Tuning a nanobody against a Legionella anti-anti-sigma factor

The target is an anti-anti-sigma factor from Legionella: MNSSSFIPAEHLLFTTVEAERKRLLDYCCSSTGKLLTIDLNKVSQCDSAGLAFLIEFKRLARIYNKQGKIKGITNAIFALAEFCGVDQILVEEHQE

The starting nanobody, numbered sequentially rather than by an antibody scheme, is: QVQLVESGGGLVQSGDSLRLSCTASGRLSSNSAMGWYRQAPGKRRELVADIILRVFTFYADSVKGRFTISRDNTKDTVYLQMNSLKPEDTAVYYCNAFDPLLYEDYWGKGTQVTVSS

Predicted starting complex, target first:
């Protein structure tokens, strides 16, 4: 059973996301299951570049015909998504 | 309904440049992600470059430093500037747009890029 989650570095910021995107692409391409999961429990900072990283995750999941789930969306991350006008993609995950 | 139309492909020699463009017709939200994928014969479609939230770019390692994606915020048009082309860049290049509000993606029909040695 491939139940592994992608666990980002502590900071999802403009200065850190390029390395995280490389790791994310590898995760999405190599996973054998139909479910991809990002676990944000260790993430303490997220800016709009970090939000863009989460949108890319959802896009990659669709392209590879998989479900993309995000755990640990905080009120702060959701508020950032609302400010950027993309909160709808996170509504169900935020309410869980 | 959203249609994506690519242009700019063609046959060039190794070391040459090409610029691809992709224009969305119809209603595409301003926060849609846009990008380029390519597929060589017998290979899986692969990400080349994308632009998200209008400003955040990502590139496949194989094209980093040679290709540049940009977006015209006024026209729903995305560009791929391809410099220092190599024979391994030969592929059909597809435009993609992803609307995070509708959770919908759209694909163009593709434009052929062929790089001879």
């Amino acid at each position: 059973m491939n139940s592994s989650s992608f666990i980002p570095a502590e900071h999802l910021l403009f200065t850190t996301v390029e390395a995280e995107r490389k790791r994310l692409l590898d995760y999405c391409c190599s996973s054998t299951g139909k479910l991809l999961t990002i676990d944000l429990n260790k993430v303490s900072q997220c800016d709009s570049a970090g939000l863009a990283f989460l949108i890319e995750f959802k896009r990659l999941a669709r392209i590879y015909n998989k479900q993309g789930k995000i755990k640990g969306i905080t009120n702060a991350i959701f508020a950032l998504a609302e400010f950027c006008g993309v909160d709808q993609i996170l509504v169900e995950e935020h309410q869980e | 309904q959203v249609q994506l139309v690519e242009s700019g492909g063609g046959l060039v020699q190794s070391g040459d440049s090409l610029r691809l463009s992709c224009t969305a017709s119809g209603r595409l939200s301003s926060n849609s992600a846009m990008g380029w994928y390519r597929q060589a014969p017998g290979k899986r479609r692969e990400l080349v470059a994308d632009i998200i939230l209008r400003v955040f770019t990502f590139y496949a390692d194989s094209v980093k430093g040679r290709f540049t994606i940009s977006r015209d915020n006024t026209k729903d048009t995305v560009y791929l500037q391809m410099n220092s082309l190599k024979p391994e860049d030969t592929a059909v290049y597809y435009c993609n747009a992803f609307d995070p509000l509708l959770y919908e993606d759209y694909w163009g029909k593709g434009t052929q890029v062929t790089v001879s040695s």

All structures and outcomes here are computed predictions, not measurements, and real binding may differ.

Is the F56L variant an improvement or a regression in predicted binding? An improvement. In the binder's CDR2 loop, Phe56 lies against the target's Phe14, Ser48, Ala49 and Ala52. Leucine keeps both alanines and trades the others for the target's Val17. Alanines leave a helix surface open to close approach, and a smaller, branched side chain may settle there more easily than a rigid ring. F56L is kept, and this variant becomes the working design.

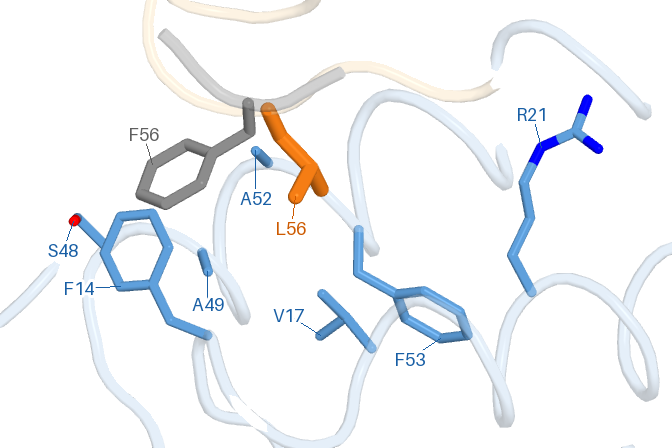
F56L, with the old side chain in gray, the new one in orange, and target residues including Phe14, Val17, Ala49 and Ala52 in blue. In every panel, a dashed line is a polar contact in that particular model; the text goes by what most predictions agree on, which may be fewer bonds.

Does the L101V/Y103D variant lose or gain affinity? It is predicted to lose affinity. In CDR3, the binder's Tyr103 rests against the target's Lys58, Arg62 and Gln67 and hydrogen bonds to the target backbone at Arg62, Lys66 and Gly68. Aspartate retains only a bond from its own backbone to Arg62. Meanwhile, valine at 101 still touches the target's Gln88 but no longer reaches Ile89. Either shortening could be responsible.

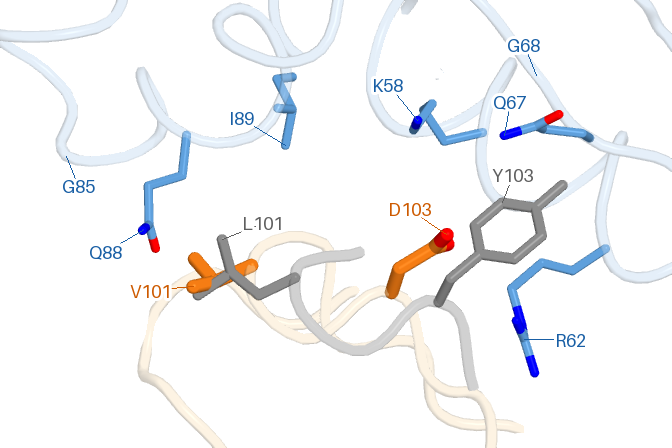
L101V/Y103D beside the target's Lys58, Arg62, Gln67, Gln88 and Ile89.

Is modelled binding worse or better with Y103H? Much worse. Histidine is aromatic and can form hydrogen bonds, yet it too keeps only its backbone bond to the target's Arg62. The neighboring binder residue Glu104 also loses its salt bridge to that arginine. The smaller ring probably cannot span the distance to the target backbone that tyrosine covers.

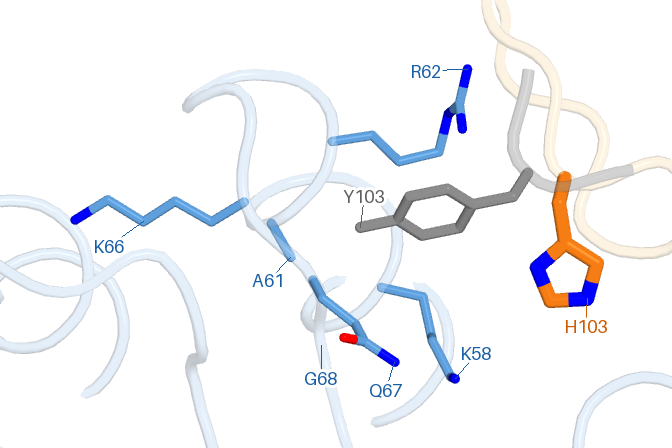
Y103H with the target's Lys58, Arg62, Lys66, Gln67 and Gly68.

Is the I52Y variant predicted to bind more strongly? No, it appears to bind more weakly. The binder's Ile52, in CDR2, sits on the target's Ala52, Ile55 and Glu56. Tyrosine preserves these contacts and adds a hydrogen bond to the target's Arg59, but the binder's Tyr37, Asp50 and Leu56 lose their packing against the target's Ile63, Arg59 and Val17, respectively. The larger ring seems to disturb its surroundings more than the new bond is worth.

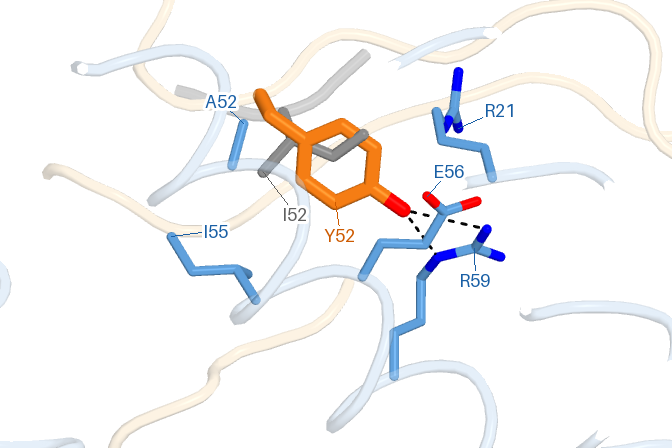
I52Y among the target's Ala52, Ile55, Glu56 and Arg59.

Does F98L improve on the working design or set it back? It is a large setback in predicted binding. Phe98, in the binder's CDR3, lies against the target's Lys58, Arg59 and Arg62. Leucine leaves all of them for the target's Ile89, and the binder's Pro100 comes away from the target's Ile55. An aromatic face pairs well with the long stems and positive tips of lysine and arginine, which may be why simply being hydrophobic is not enough here.

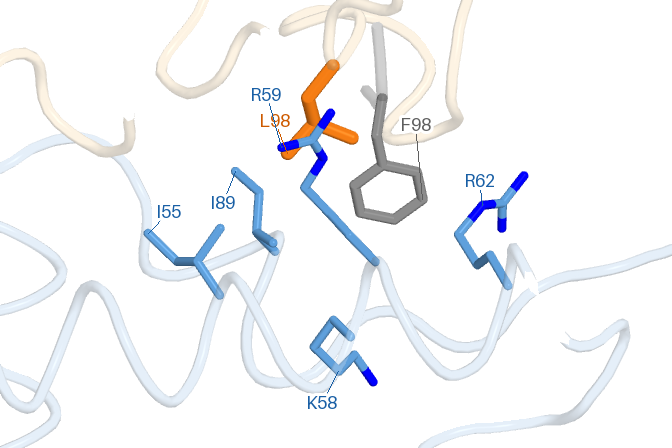
F98L with the target's Lys58, Arg59, Arg62 and Ile89.

Is affinity gained or lost with Y103L? The prediction is a heavy loss. Leucine holds on to the backbone bond with the target's Arg62, but it reproduces none of tyrosine's packing on Lys58, Arg62 and Gln67, and its side chain cannot hydrogen bond. Together with the histidine trial, this suggests that the position needs both a long ring and a polar tip.

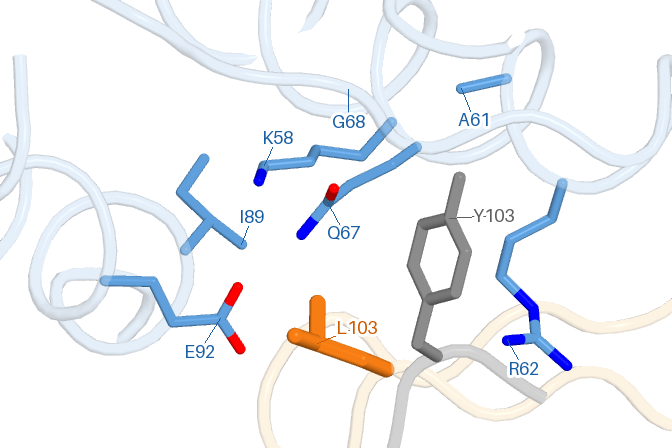
Y103L near the target's Lys58, Arg62, Gln67 and Gly68.

Is binding to the target worse or better with F58W/F98L? Far worse, as modelled. In CDR2, the binder's Phe58 touches the target's Arg21 and Glu56, whereas tryptophan touches only Arg21. Leucine at 98 again abandons the target's basic residues for Ile89. Since F98L does great harm by itself, this trial says little about tryptophan except that it offers no rescue.

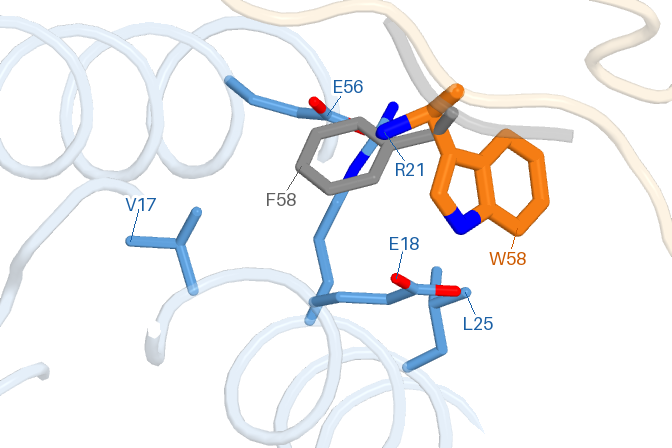
The F58W change beside the target's Arg21, Leu25 and Glu56.

Should we expect F98S/D105E to bind more strongly? No, it is expected to bind far more weakly. In the working design, Phe98 covers the target's Lys58, Arg59 and Arg62, while Asp105, also in CDR3, forms a salt bridge with Arg62. The variant cannot be placed reliably on the target, so its contacts are unknown. Glutamate keeps the charge while serine removes the ring, making F98S the likelier cause, though the trial does not separate them.

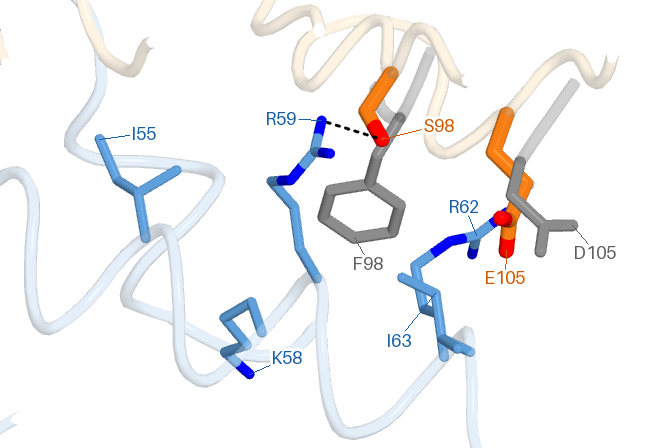
F98S/D105E with the target's Lys58, Arg59, Arg62 and Ile63.

In predicted binding, is L56V/F98L a step forward or back? A long step back. Valine at binder position 56 stays on the target's Ala49 and Ala52 but falls short of Val17. Leucine at 98 once more contacts the target's Ile89 in place of the basic patch. That change alone could account for the result, so the cost of valine remains unclear.

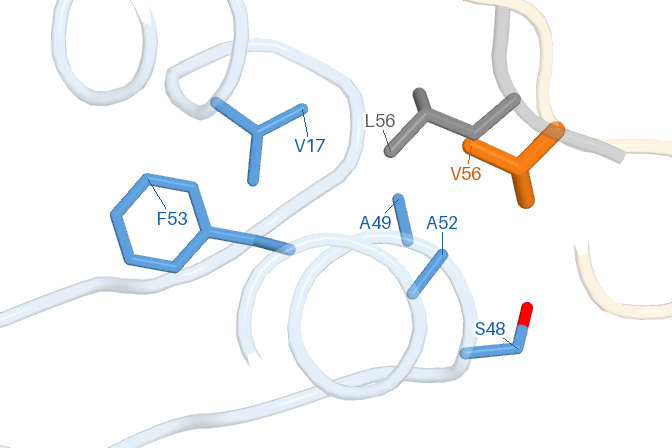
The L56V change facing the target's Val17, Ala49 and Ala52.

Does the P100Q variant gain or lose affinity against the working design? It is computed to lose affinity. The binder's Pro100 nestles against the target's Ile55 and Ile89, and glutamine keeps only Ile89. A flexible, polar side chain is probably a poorer match for these isoleucines, and proline may also help hold CDR3 in shape.

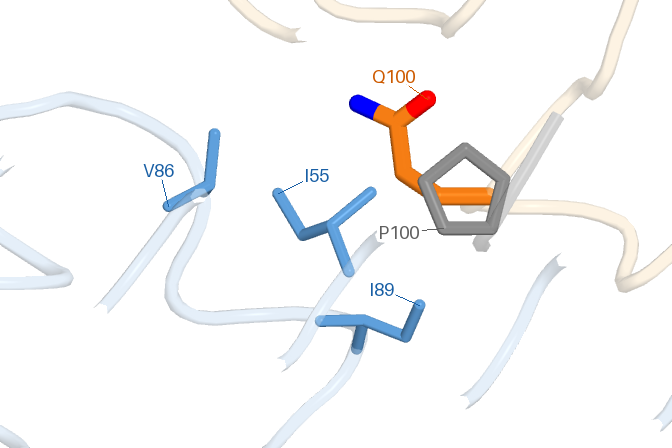
P100Q next to the target's Ile55, Val86 and Ile89.

Is binding expected to be worse or better with F98R/L101F? Much worse. The changes replace the binder's Phe98, on the basic patch, and Leu101, on the target's Gln88 and Ile89. No dependable bound arrangement emerges, so there are no new contacts to inspect. Placing arginine beside the target's Lys58, Arg59 and Arg62 plausibly causes repulsion, and the extra bulk at 101 may contribute.

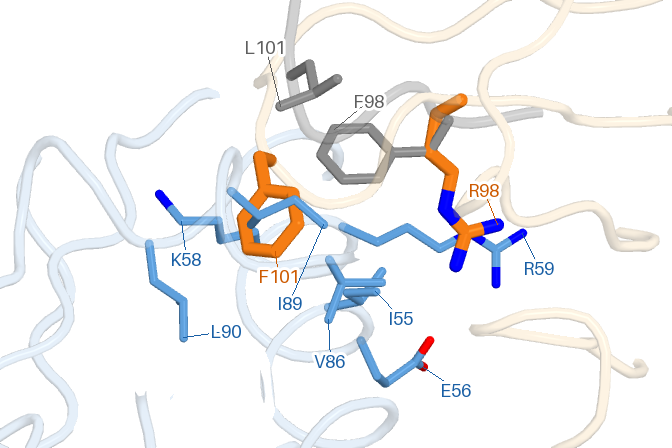
F98R/L101F overlaid on the working design's pose, with the target's Lys58, Arg59, Val86 and Ile89.

Is F98Y predicted to tighten binding? No, it appears to weaken it greatly. Tyrosine adds only a hydroxyl and stays on the target's Arg59 and Arg62, but it exchanges the target's Lys58 for Ile55. The binder's Tyr103 also loses its packing on Arg62 and its bond to that residue's backbone. The site may be too closely fitted to accept the hydroxyl without unsettling this neighbor.

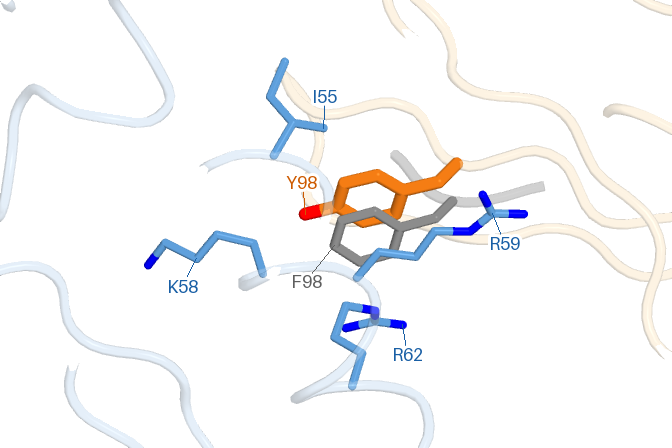
F98Y against the target's Ile55, Lys58, Arg59 and Arg62.

Is D105F an improvement or a regression? A severe regression in modelled binding. Like the binder's Asp105, phenylalanine leans on the target's Arg62, but it cannot form the salt bridge. The binder's Glu104 loses its own bridge to Arg62, and the binder's Asn96 loses a hydrogen bond to the target's Arg59. Negative charge seems to matter here in a way that packing cannot replace.

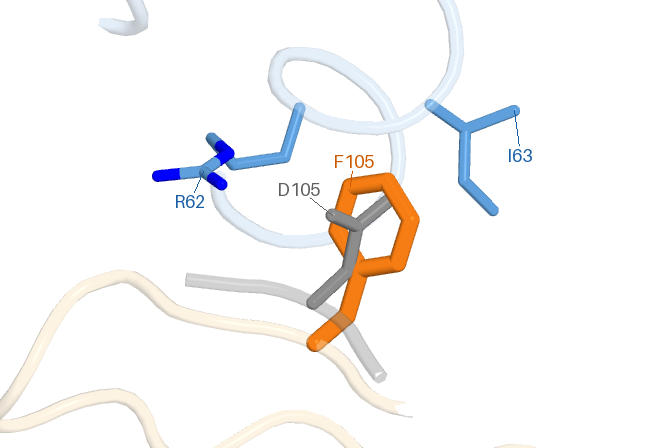
D105F beside the target's Arg62 and Ile63.

Does L53V raise or lower affinity? It lowers predicted affinity. In CDR2, the binder's Leu53 reaches the target's Ala52 and Ile55. Valine, a carbon shorter, reaches only Ala52. With no contacts shifting elsewhere, the simplest reading is that leucine's length is needed to cover this hydrophobic stretch of helix.

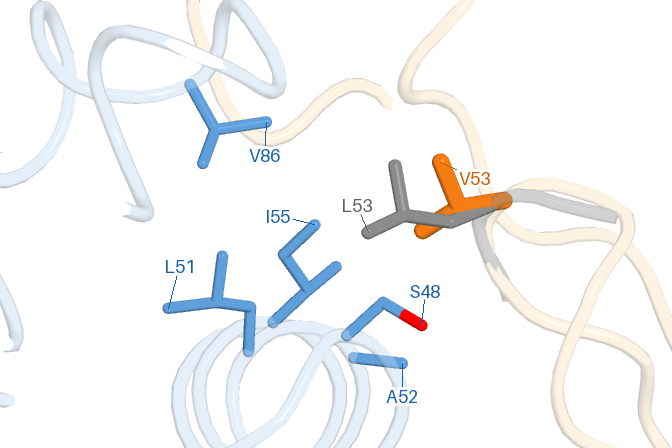
L53V with the target's Leu51, Ala52, Ile55 and Val86.

Is computed binding worse or better with D50G/D105Y? Far worse. The binder's Asp50, in CDR2, forms a salt bridge with the target's Arg59, just as its Asp105 does with Arg62. Neither replacement carries a charge, and the variant's placement is too uncertain to assign contacts. Taking an acidic partner from both arginines is a plausible cause, but the share of each change is unknown.

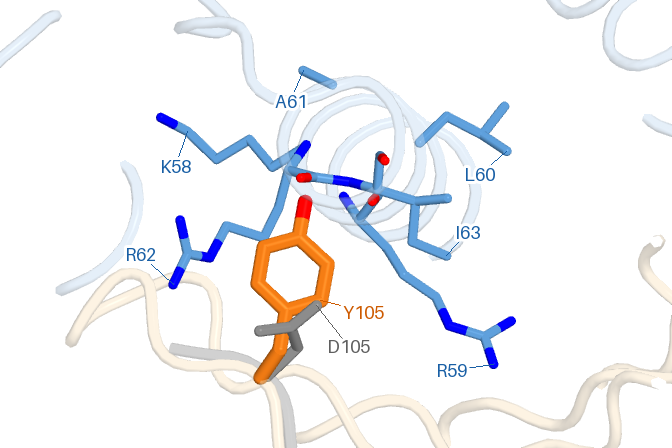
The D105Y change overlaid on the working design's pose, near the target's Arg59, Arg62 and Ile63.

Is the G35W/F98Q variant predicted to hold the target more strongly? No, much more weakly. The binder's Gly35, in CDR1, only grazes the target's Arg59, and tryptophan adds a great deal of bulk there. Glutamine at 98 removes the ring from the basic patch. Crowding, the missing ring or both could be to blame, but there is no trustworthy model of the complex to check.

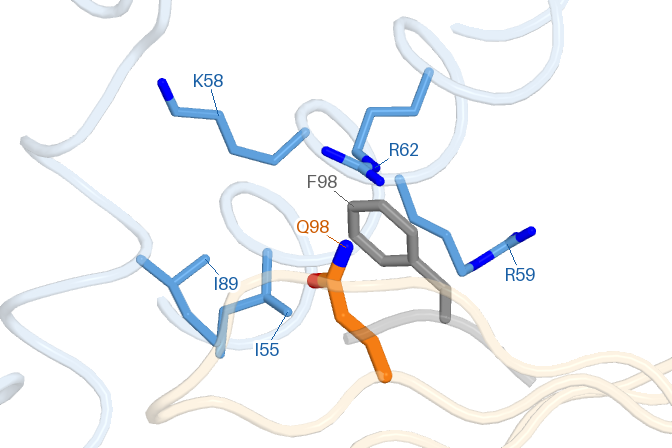
The F98Q change among the target's Ile55, Lys58, Arg59 and Arg62.

Does D50Q/V55I advance the working design or set it back? It advances it, with better predicted binding. The binder's Asp50 pairs with the target's Arg59 but also sits near the like-charged Glu56. Glutamine stays against Arg59 and hydrogen bonds to it without that conflict. Further along CDR2, isoleucine at binder position 55 keeps valine's contact with the target's Phe14 and adds Ser48. Less repulsion, fuller packing or both may explain the gain, which comes despite the binder's Asn96 losing its bond to Arg59. Both changes join F56L in the working design.

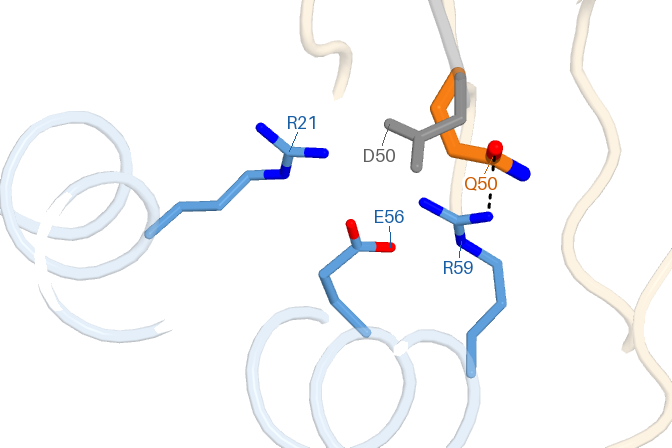
The D50Q change with the target's Arg21, Glu56 and Arg59.

Does I52Y/L56F lose or gain affinity relative to this new working design? It is predicted to lose a great deal. Tyrosine at binder position 52 gains a hydrogen bond to the target's Glu56 but leaves the target's Ile55. Phenylalanine at 56 returns to its original contacts and gives up the target's Val17. The binder's Gln50 also loses its bond to the target's Arg59, and its Leu53 slips off the target's Leu51 and Val86. Each ring fared worse than its aliphatic counterpart earlier, so both probably contribute.

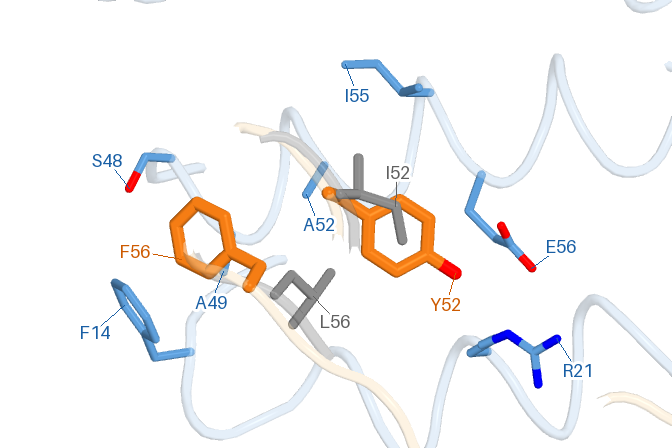
I52Y/L56F with the target's Phe14, Ser48, Ala52, Ile55 and Glu56.

The best design overall is D50Q/V55I/F56L, which has a confidently modelled interface and is predicted to bind far better than the starting nanobody: QVQLVESGGGLVQSGDSLRLSCTASGRLSSNSAMGWYRQAPGKRRELVAQIILRILTFYADSVKGRFTISRDNTKDTVYLQMNSLKPEDTAVYYCNAFDPLLYEDYWGKGTQVTVSS

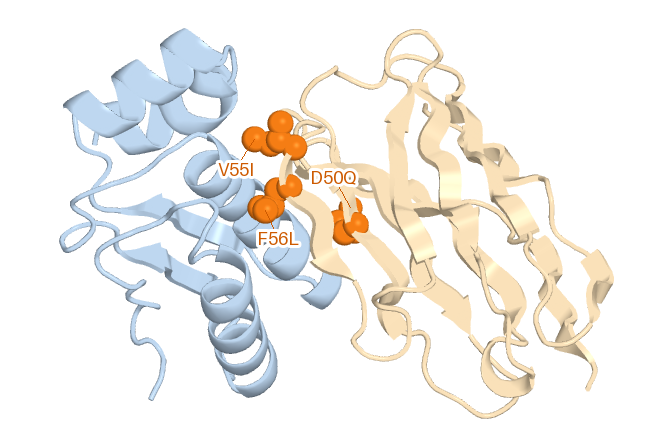
The final complex, with the target in pale blue, the binder in pale orange and the side chains changed by D50Q/V55I/F56L as orange spheres.

So what does this target want from a binder? Around its basic patch of Lys58, Arg59 and Arg62, the predictions favor a very particular CDR3. The binder's Phe98 supplies a plain aromatic face, its Tyr103 a ring with a hydroxyl that can reach the target backbone, and its Asp105 a negative charge. Even close substitutes, such as tyrosine at 98 or histidine at 103, carry large predicted costs. Proline is preferred to glutamine at 100, where the binder meets the target's Ile55 and Ile89.

On the hydrophobic surface around the target's Ala52, the predictions favor branched aliphatic side chains with enough reach: the binder's Ile52, Leu53 and Leu56. They also favor a neutral hydrogen bonding glutamine at binder position 50 together with isoleucine at 55, though only as a tested pair. The changes to avoid are aromatic bulk at binder positions 52 and 56, a shorter side chain at 53, and anything that takes the fitted rings or the acidic partner away from the target's Arg62.